# Shaping a minibinder for a response regulator receiver

The target is a response regulator receiver from a Nitrospirota bacterium, possibly one domain of a larger protein. The starting binder has 87 residues.

Target sequence: MHEKILVIDDEPLVLLSIERALLKVGYEVVATSDMKNFLDAVASRKFDMIIMDLHMEGIRTNELAEEAKRHIPSVKFMTISGSVPAQDSRYFLQKPFKIDVLRERVREILDEPS

Starting binder: NDEDMDENPAHLKIFQKNGEKGATITLVVFPKGGTLKVKMRLRNSPSKKLIKEYISELKAKKDKEKDELTRQIYQTAINALEKVLAQ

Co-folded model of the target and the binder:
Amino acid sequence: MHEKILVIDDEPLVLLSIERALLKVGYEVVATSDMKNFLDAVASRKFDMIIMDLHMEGIRTNELAEEAKRHIPSVKFMTISGSVPAQDSRYFLQKPFKIDVLRERVREILDEPS
Amino acid sequence: NDEDMDENPAHLKIFQKNGEKGATITLVVFPKGGTLKVKMRLRNSPSKKLIKEYISELKAKKDKEKDELTRQIYQTAINALEKVLAQ
Repeated sequence: MHEKILVIDDEPLVLLSIERALLKVGYEVVATSDMKNFLDAVASRKFDMIIMDLHMEGIRTNELAEEAKRHIPSVKFMTISGSVPAQDSRYFLQKPFKIDVLRERVREILDEPS
Repeated sequence: NDEDMDENPAHLKIFQKNGEKGATITLVVFPKGGTLKVKMRLRNSPSKKLIKEYISELKAKKDKEKDELTRQIYQTAINALEKVLAQ
């Protein structure tokens, strides 16, 4: 696996857990809790996927997602949320979640045709 | 950065509950040495009410769960939260 994944979450325990789980199966991972570092990364690098926590203090995830798509129109998203998704649960991972479920969803999304 | 959580990240389960004024409860339950371990962070002073609400939610999820390991993972998280309430 050589896909590049950007992860943003303001909880260090969650961020570390996701980063290590994805690195262990061969992804390239950039993990950040900082909106500035996120924006710098999408402006300077190409990512295949972004994993984004929905509830981060002081951060509007919709604006981050729109900015990322401006730089990387082909990028795929997965959102981690504590609420039940209104429709397609494949792109939303509800807390609590098991790390192997996250790995499965990442692979499924990355394998989707454009 | 806890190297102990590296043993088998595939079996790790992440729990999080958000409350008012940025209050947050985060737990990670993971296997180590044949038992289940938990790491917990409390952010912005979660109230006893929020902790009790989360315990109730986790008990309901555990009651619906048929897989014994998954039930034990939920119970480990519940036990950690109940210890906070006893404090």

The target's site includes acidic Asp10 and Glu11, a helix bearing Leu13, Val14 and Ser17, and the stretch from Lys95 to Asp100. All structures and outcomes here are computed, and none is measured. Substitutions are always in the binder, and each variant is built from and compared with the running best.

## Met5 to Ile, Glu7 to Val, Asn8 to Asp

Problem: What do these substitutions in the binder's opening loop do?

Solution: Predicted affinity rises, and this variant becomes the running best. Met5 only grazes the target's Leu13 and Ser17, whereas Ile5 rests against its Leu16, a hydrophobic pairing that may help. Positions 7 and 8 contribute little contact before or after, and binder Ala10 loses its backbone hydrogen bond to target Asp100.

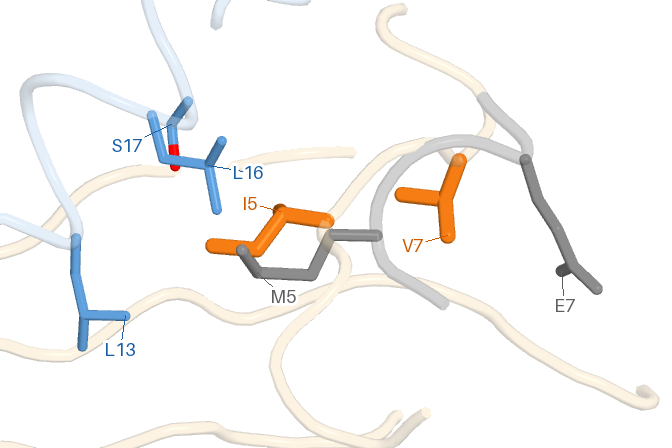
Met5 to Ile and Glu7 to Val by target Leu13, Leu16 and Ser17, with old side chains gray, new ones orange and target residues blue. Throughout, dashed lines are the polar contacts of just the one model drawn; the text counts only contacts that most of the models share.

## Ala10 to Gly, Asn18 to Phe, Lys39 to Val

Problem: How does the binder take one loop change and two strand changes?

Solution: It ranks far worse, with no reliable placement on the target. Beforehand, Ala10 skims the target's Lys98 and Asp100, Asn18 lies against its His55, and Lys39 against its Leu13. These contacts do not explain the drop.

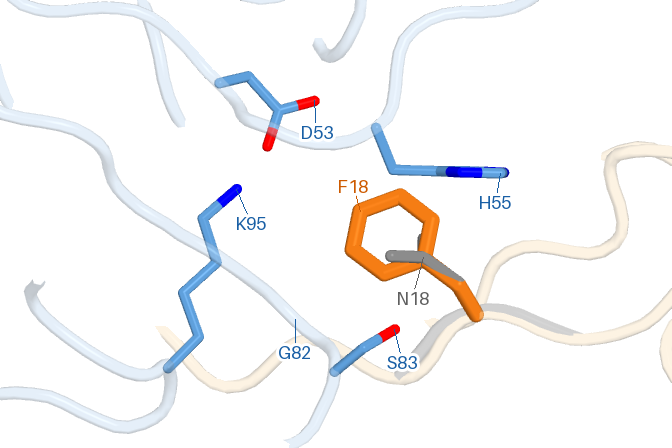
Asn18 to Phe, overlaid on the earlier pose, near target Asp53, His55 and Lys95.

## Glu3 to Lys, Leu12 to Tyr, Leu58 to Met

Problem: What follows from a charge reversal and two leucine replacements?

Solution: Predicted binding is greatly reduced, and the pose becomes uncertain. Glu3 and helical Leu58 have little or no target contact. Loop residue Leu12, however, fits against the target's Ser17 and Ile99 and forms a backbone hydrogen bond with Ile99. A larger ring may crowd that spot.

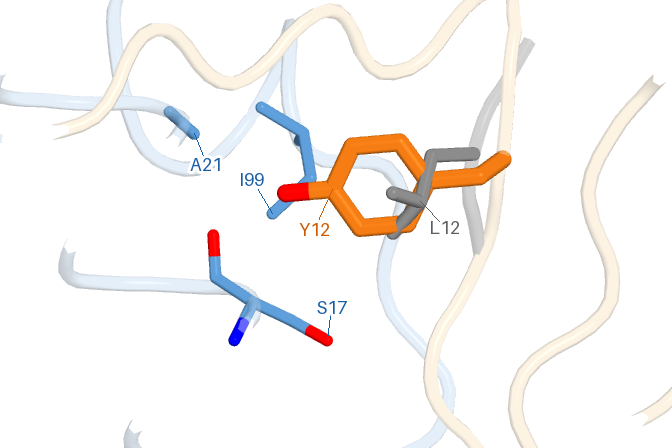
Leu12 to Tyr, overlaid on the earlier pose, near target Ser17, Ala21 and Ile99.

## Pro9 to Asp, Leu12 to Phe, Gly22 to Phe

Problem: Do the loops accept an acid and two rings?

Solution: The set is predicted to be very harmful, leaving no dependable pose. Position 12 again turns aromatic, and the rigid Pro9 that leans on target Lys24 and Arg103 is gone. Gly22 has no lasting target contact but may matter to its loop's shape.

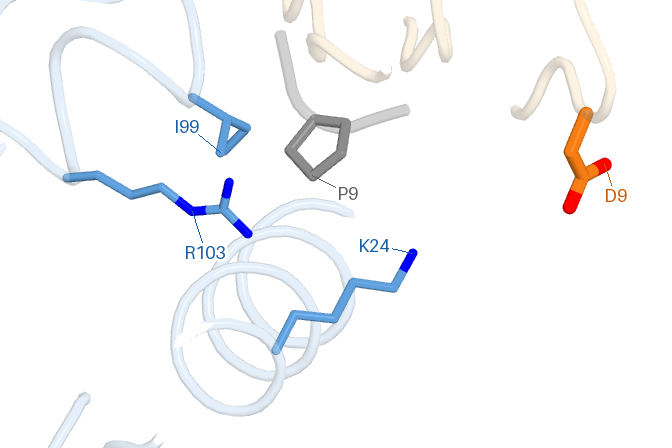
Pro9 to Asp, overlaid on the earlier pose, near target Lys24, Ile99 and Arg103.

## Asp4 to Ile, Gln16 to Phe, Tyr54 to Trp

Problem: What does added hydrophobic bulk do here?

Solution: Predicted affinity falls sharply, and no convincing complex emerges. Gln16, in the first strand, hydrogen bonds to target Lys95, which a phenylalanine side chain cannot do. That is a plausible cause, since Asp4 and Tyr54 only brush the target's Arg20 and Pro96, respectively.

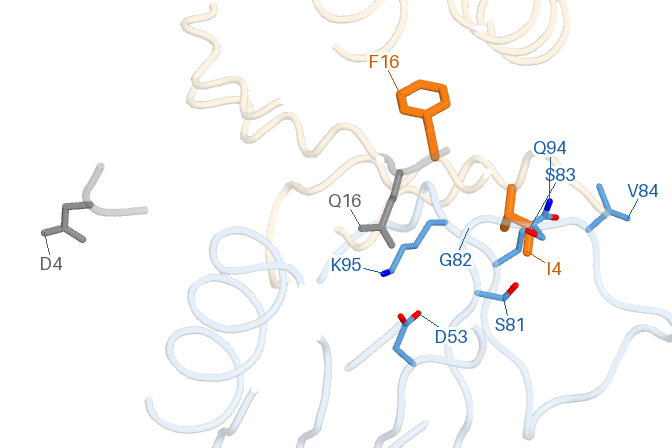
Gln16 to Phe and Asp4 to Ile, overlaid on the earlier pose, with target Asp53, Gln94 and Lys95.

## Asp6 to Gly, Phe15 to Leu, Thr26 to Arg

Problem: How do two smaller side chains and a longer one fare?

Solution: The variant ranks much worse and has no trustworthy pose. Asp6 is marginal, but Phe15 covers target Pro96, and Thr26, in the second strand, sits against target Glu11 and Leu13. Leucine may cover the proline less well, and arginine may be too long despite the nearby acid.

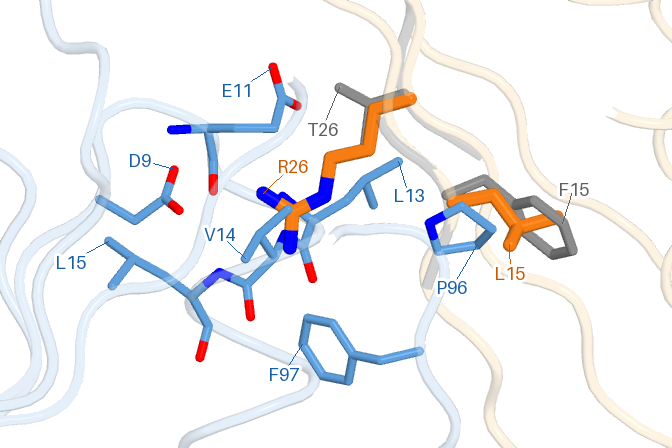
Thr26 to Arg and Phe15 to Leu, overlaid on the earlier pose, near target Glu11, Leu13 and Pro96.

## Leu12 to Ile, Ile14 to Asn, Gln16 to His

Problem: What happens with these changes in and beside the first strand?

Solution: Predicted binding drops steeply, and the placement is doubtful. Ile14 nestles among the target's Val14, Ser17, Phe97 and Ile99, a mostly hydrophobic patch that probably suits asparagine poorly. Leu12's fit against target Ile99 and Gln16's bond to target Lys95 may suffer too.

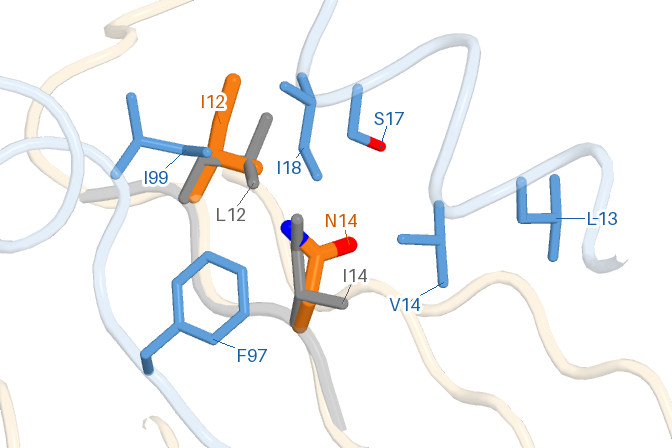
Ile14 to Asn and Leu12 to Ile, overlaid on the earlier pose, near target Val14, Phe97 and Ile99.

## Leu12 to Ala, Phe15 to Ile, Arg43 to Leu

Problem: Can three side chains be trimmed together?

Solution: This variant ranks far worse, without a credible pose. Alanine probably leaves a gap by target Ile99, and isoleucine lacks the ring that covers target Pro96. Arg43's salt bridges to target Asp10 and Glu11 also go, though their share of the loss is unknown.

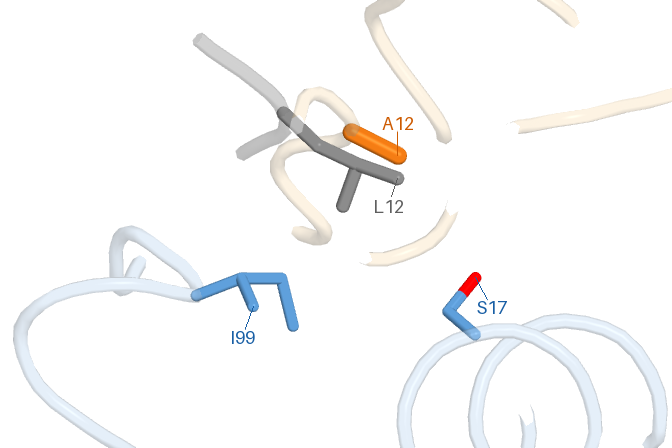
Leu12 to Ala, overlaid on the earlier pose, near target Ser17 and Ile99.

## Asn18 to Phe, Lys21 to Gly, Lys61 to Leu

Problem: How does Phe18 fare alongside two lysine replacements?

Solution: Predicted binding is essentially unchanged, so the running best stays. Phe18 lies against target His55 as asparagine does, and position 21 remains out of contact. Helical Leu61 meets target Pro96 more fully than lysine, and binder Val7 reaches target Arg20, without net benefit.

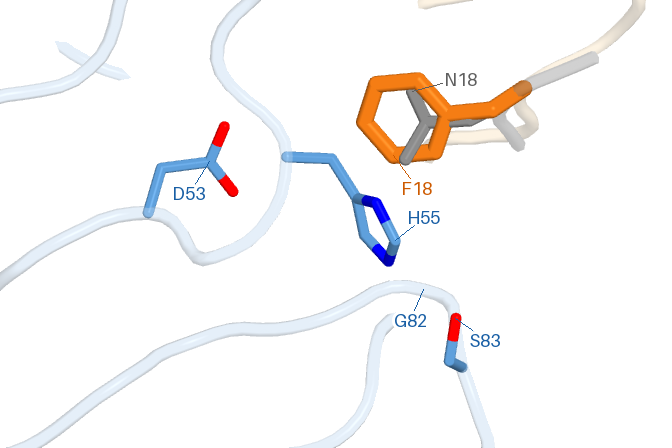
Asn18 to Phe near target Asp53, His55, Gly82 and Ser83.

## Asp4 to Arg, Arg41 to Glu, Arg43 to Glu

Problem: What comes of three charge reversals?

Solution: Predicted affinity falls a long way, and the binder finds no clear pose. Asp4 is peripheral, but both third-strand arginines form salt bridges with target Glu11, and Arg43 also with target Asp10. Glutamates would likely turn that attraction into repulsion.

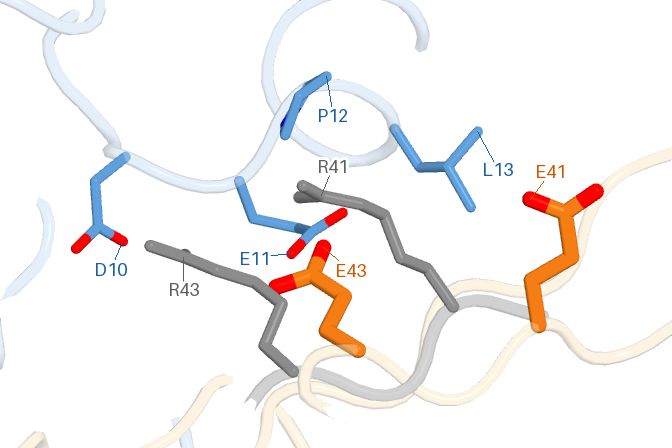
Arg43 to Glu and Arg41 to Glu, overlaid on the earlier pose, near target Asp10, Glu11 and Pro12.

## Asp6 to Lys, Gly22 to Asn, Tyr74 to Met

Problem: What is the effect of two loop changes and one in the second helix?

Solution: Predicted binding is much reduced, with the pose unresolved. Lys6 could be repelled by the target's Arg20 and Lys24. Yet Asp6 hardly touches them, Tyr74 only skims target Pro96, and Gly22 has no stable contact, so the cause is unclear.

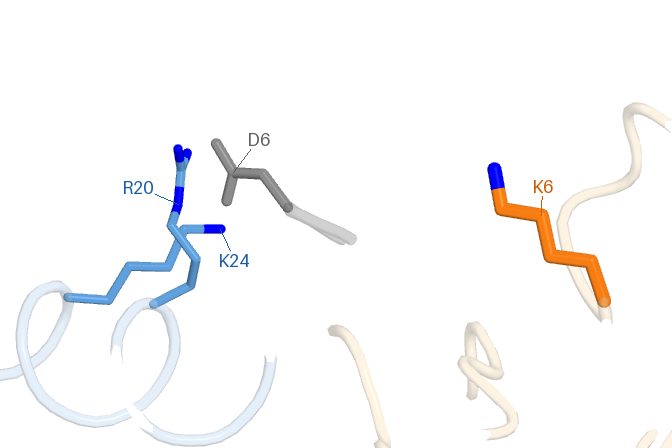
Asp6 to Lys, overlaid on the earlier pose, near target Arg20 and Lys24.

## His11 to Asn, Lys13 to Met, Asn18 to Phe

Problem: What do these substitutions along the first strand and its preceding loop do?

Solution: Predicted affinity rises greatly, giving a new running best. Asn11 hydrogen bonds to target Lys98, where His11 has no steady partner. Met13 keeps lysine's contacts with target Pro96, Phe97 and Lys98, while shedding a positive charge that Lys98 may repel. Phe18 stays on target His55. Having appeared in a neutral variant, it seems the least likely source of the gain.

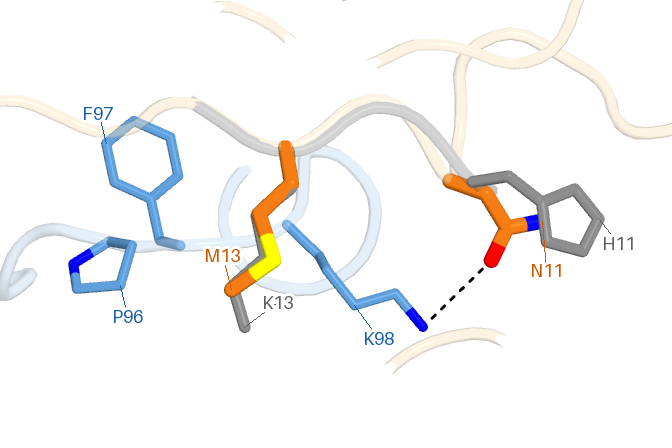
Lys13 to Met and His11 to Asn beside target Pro96, Phe97 and Lys98.

## Asn11 to Gln, Met13 to Leu, Gln16 to Asp

Problem: How do two conservative swaps and a new acid fare?

Solution: They rank far worse. The longer Gln11 loses the bond to target Lys98, while Leu13 keeps methionine's contacts. Asp16 trades a hydrogen bond for a salt bridge with target Lys95, but sits near target Asp53, which probably repels it. Binder Leu12 also slips off target Ser17.

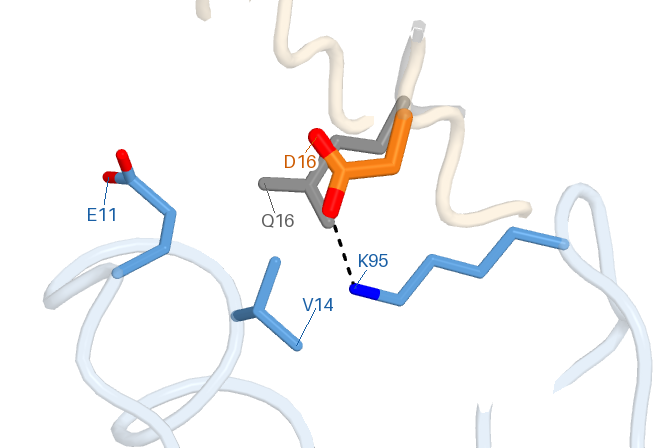
Gln16 to Asp near target Glu11, Val14 and Lys95.

## Asn11 to Gln, Phe15 to Val, Arg41 to Ser

Problem: What happens when Gln11 accompanies two shortened strand residues?

Solution: The combination is predicted to be very harmful. The bond to target Lys98 vanishes again, suggesting that asparagine's length matters. Val15 still touches target Pro96, with a smaller side chain. Ser41 replaces the salt bridge to target Glu11 with a hydrogen bond and no longer reaches target Pro12.

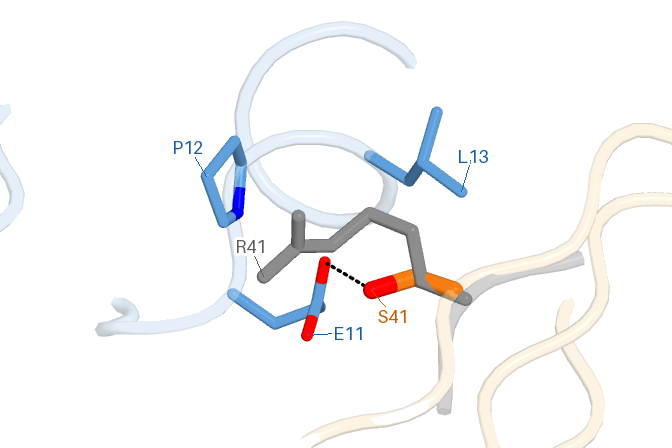
Arg41 to Ser near target Glu11, Pro12 and Leu13.

## Ala10 to Gly, Ile14 to Leu, Arg43 to Val

Problem: What do an isomer swap and two smaller residues do?

Solution: Together they are predicted to be harmless, and the running best stands. Gly10 keeps the backbone bond to target Asp100 that Ala10 makes in this design. Leu14 preserves contact with target Val14 and Phe97 and adds Ser17. Val43 gives up the salt bridges to target Asp10 and Glu11, so these appear dispensable with Arg41 present.

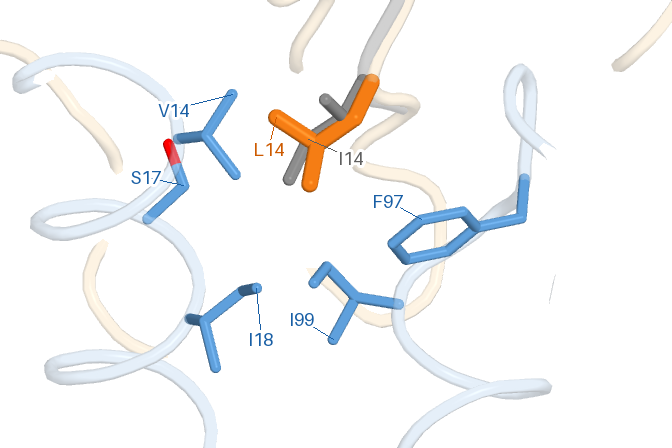
Ile14 to Leu among target Val14, Ser17, Ile18, Phe97 and Ile99.

## Val7 to Glu, Ala10 to Gly, Thr24 to Ser

Problem: How does Gly10 fare with the original Glu7 and a serine in the second strand?

Solution: Predicted binding is improved, and this variant becomes the running best. Positions 7 and 24 have no lasting target contact before or after, and position 10 retains its backbone bond to target Asp100. The contacts leave the gain unexplained.

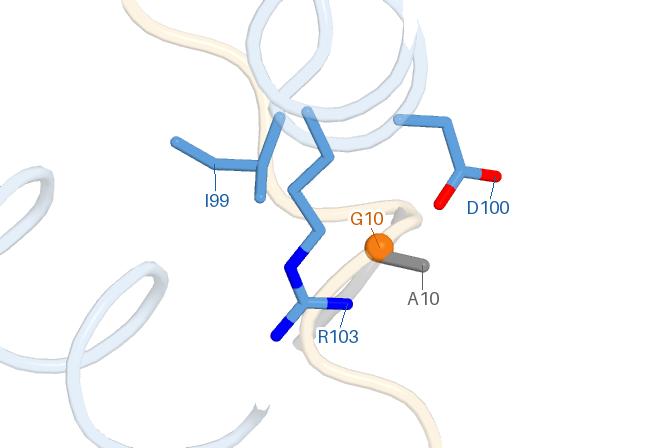
Ala10 to Gly near target Ile99, Asp100 and Arg103.

## Thr35 to Glu, Lys39 to Val, Lys61 to Leu

Problem: What do two third-strand changes and Leu61 bring?

Solution: The variant ranks about the same and is not kept. Position 35 stays out of contact, Val39 and Leu61 meet target Leu13 and Pro96 as the lysines do, and binder Thr70 gains a hydrogen bond to target Lys98. Gly10, Phe18 and Val39, earlier costly as a set, coexist here, so their effect seems to depend on the surrounding sequence.

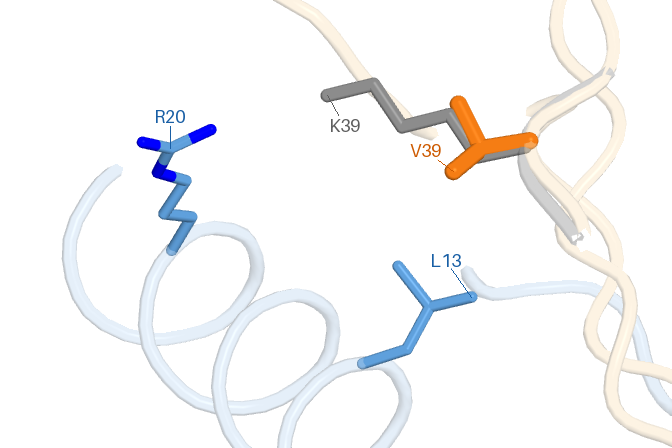
Lys39 to Val near target Leu13 and Arg20.

## What this target wants from a binder

The best design carries Ile5, Asp8, Gly10, Asn11, Met13, Phe18 and Ser24. It ranks far better than the start, with a confidently predicted interface.

Final binder: NDEDIDEDPGNLMIFQKFGEKGASITLVVFPKGGTLKVKMRLRNSPSKKLIKEYISELKAKKDKEKDELTRQIYQTAINALEKVLAQ

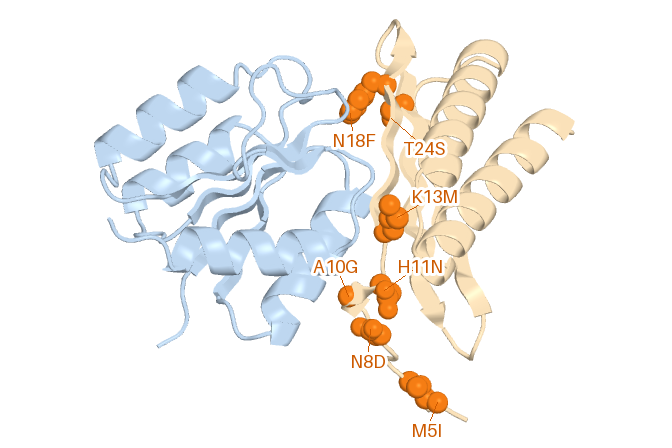
The final complex, with the target pale blue, the binder pale orange and side chains that differ from the start as orange spheres.

The predictions favor backbone hydrogen bonds from binder positions 10, 12 and 14 to the target's Asp100, Ile99 and Phe97. Around these, they favor Leu12 against target Ile99, isoleucine or leucine at 14, uncharged Met13 beside target Lys98, and Phe15 over target Pro96. The preferred polar partners are Asn11 for target Lys98, Gln16 for target Lys95 and Arg41 for target Glu11, while compact Thr26 and Val28 cover target Leu13.

They disfavor replacing Leu12 or Phe15, lengthening Asn11, making position 14 polar, and placing acids at 16 or at 41 and 43 together. Because every variant combines substitutions, these single-position preferences remain inferences.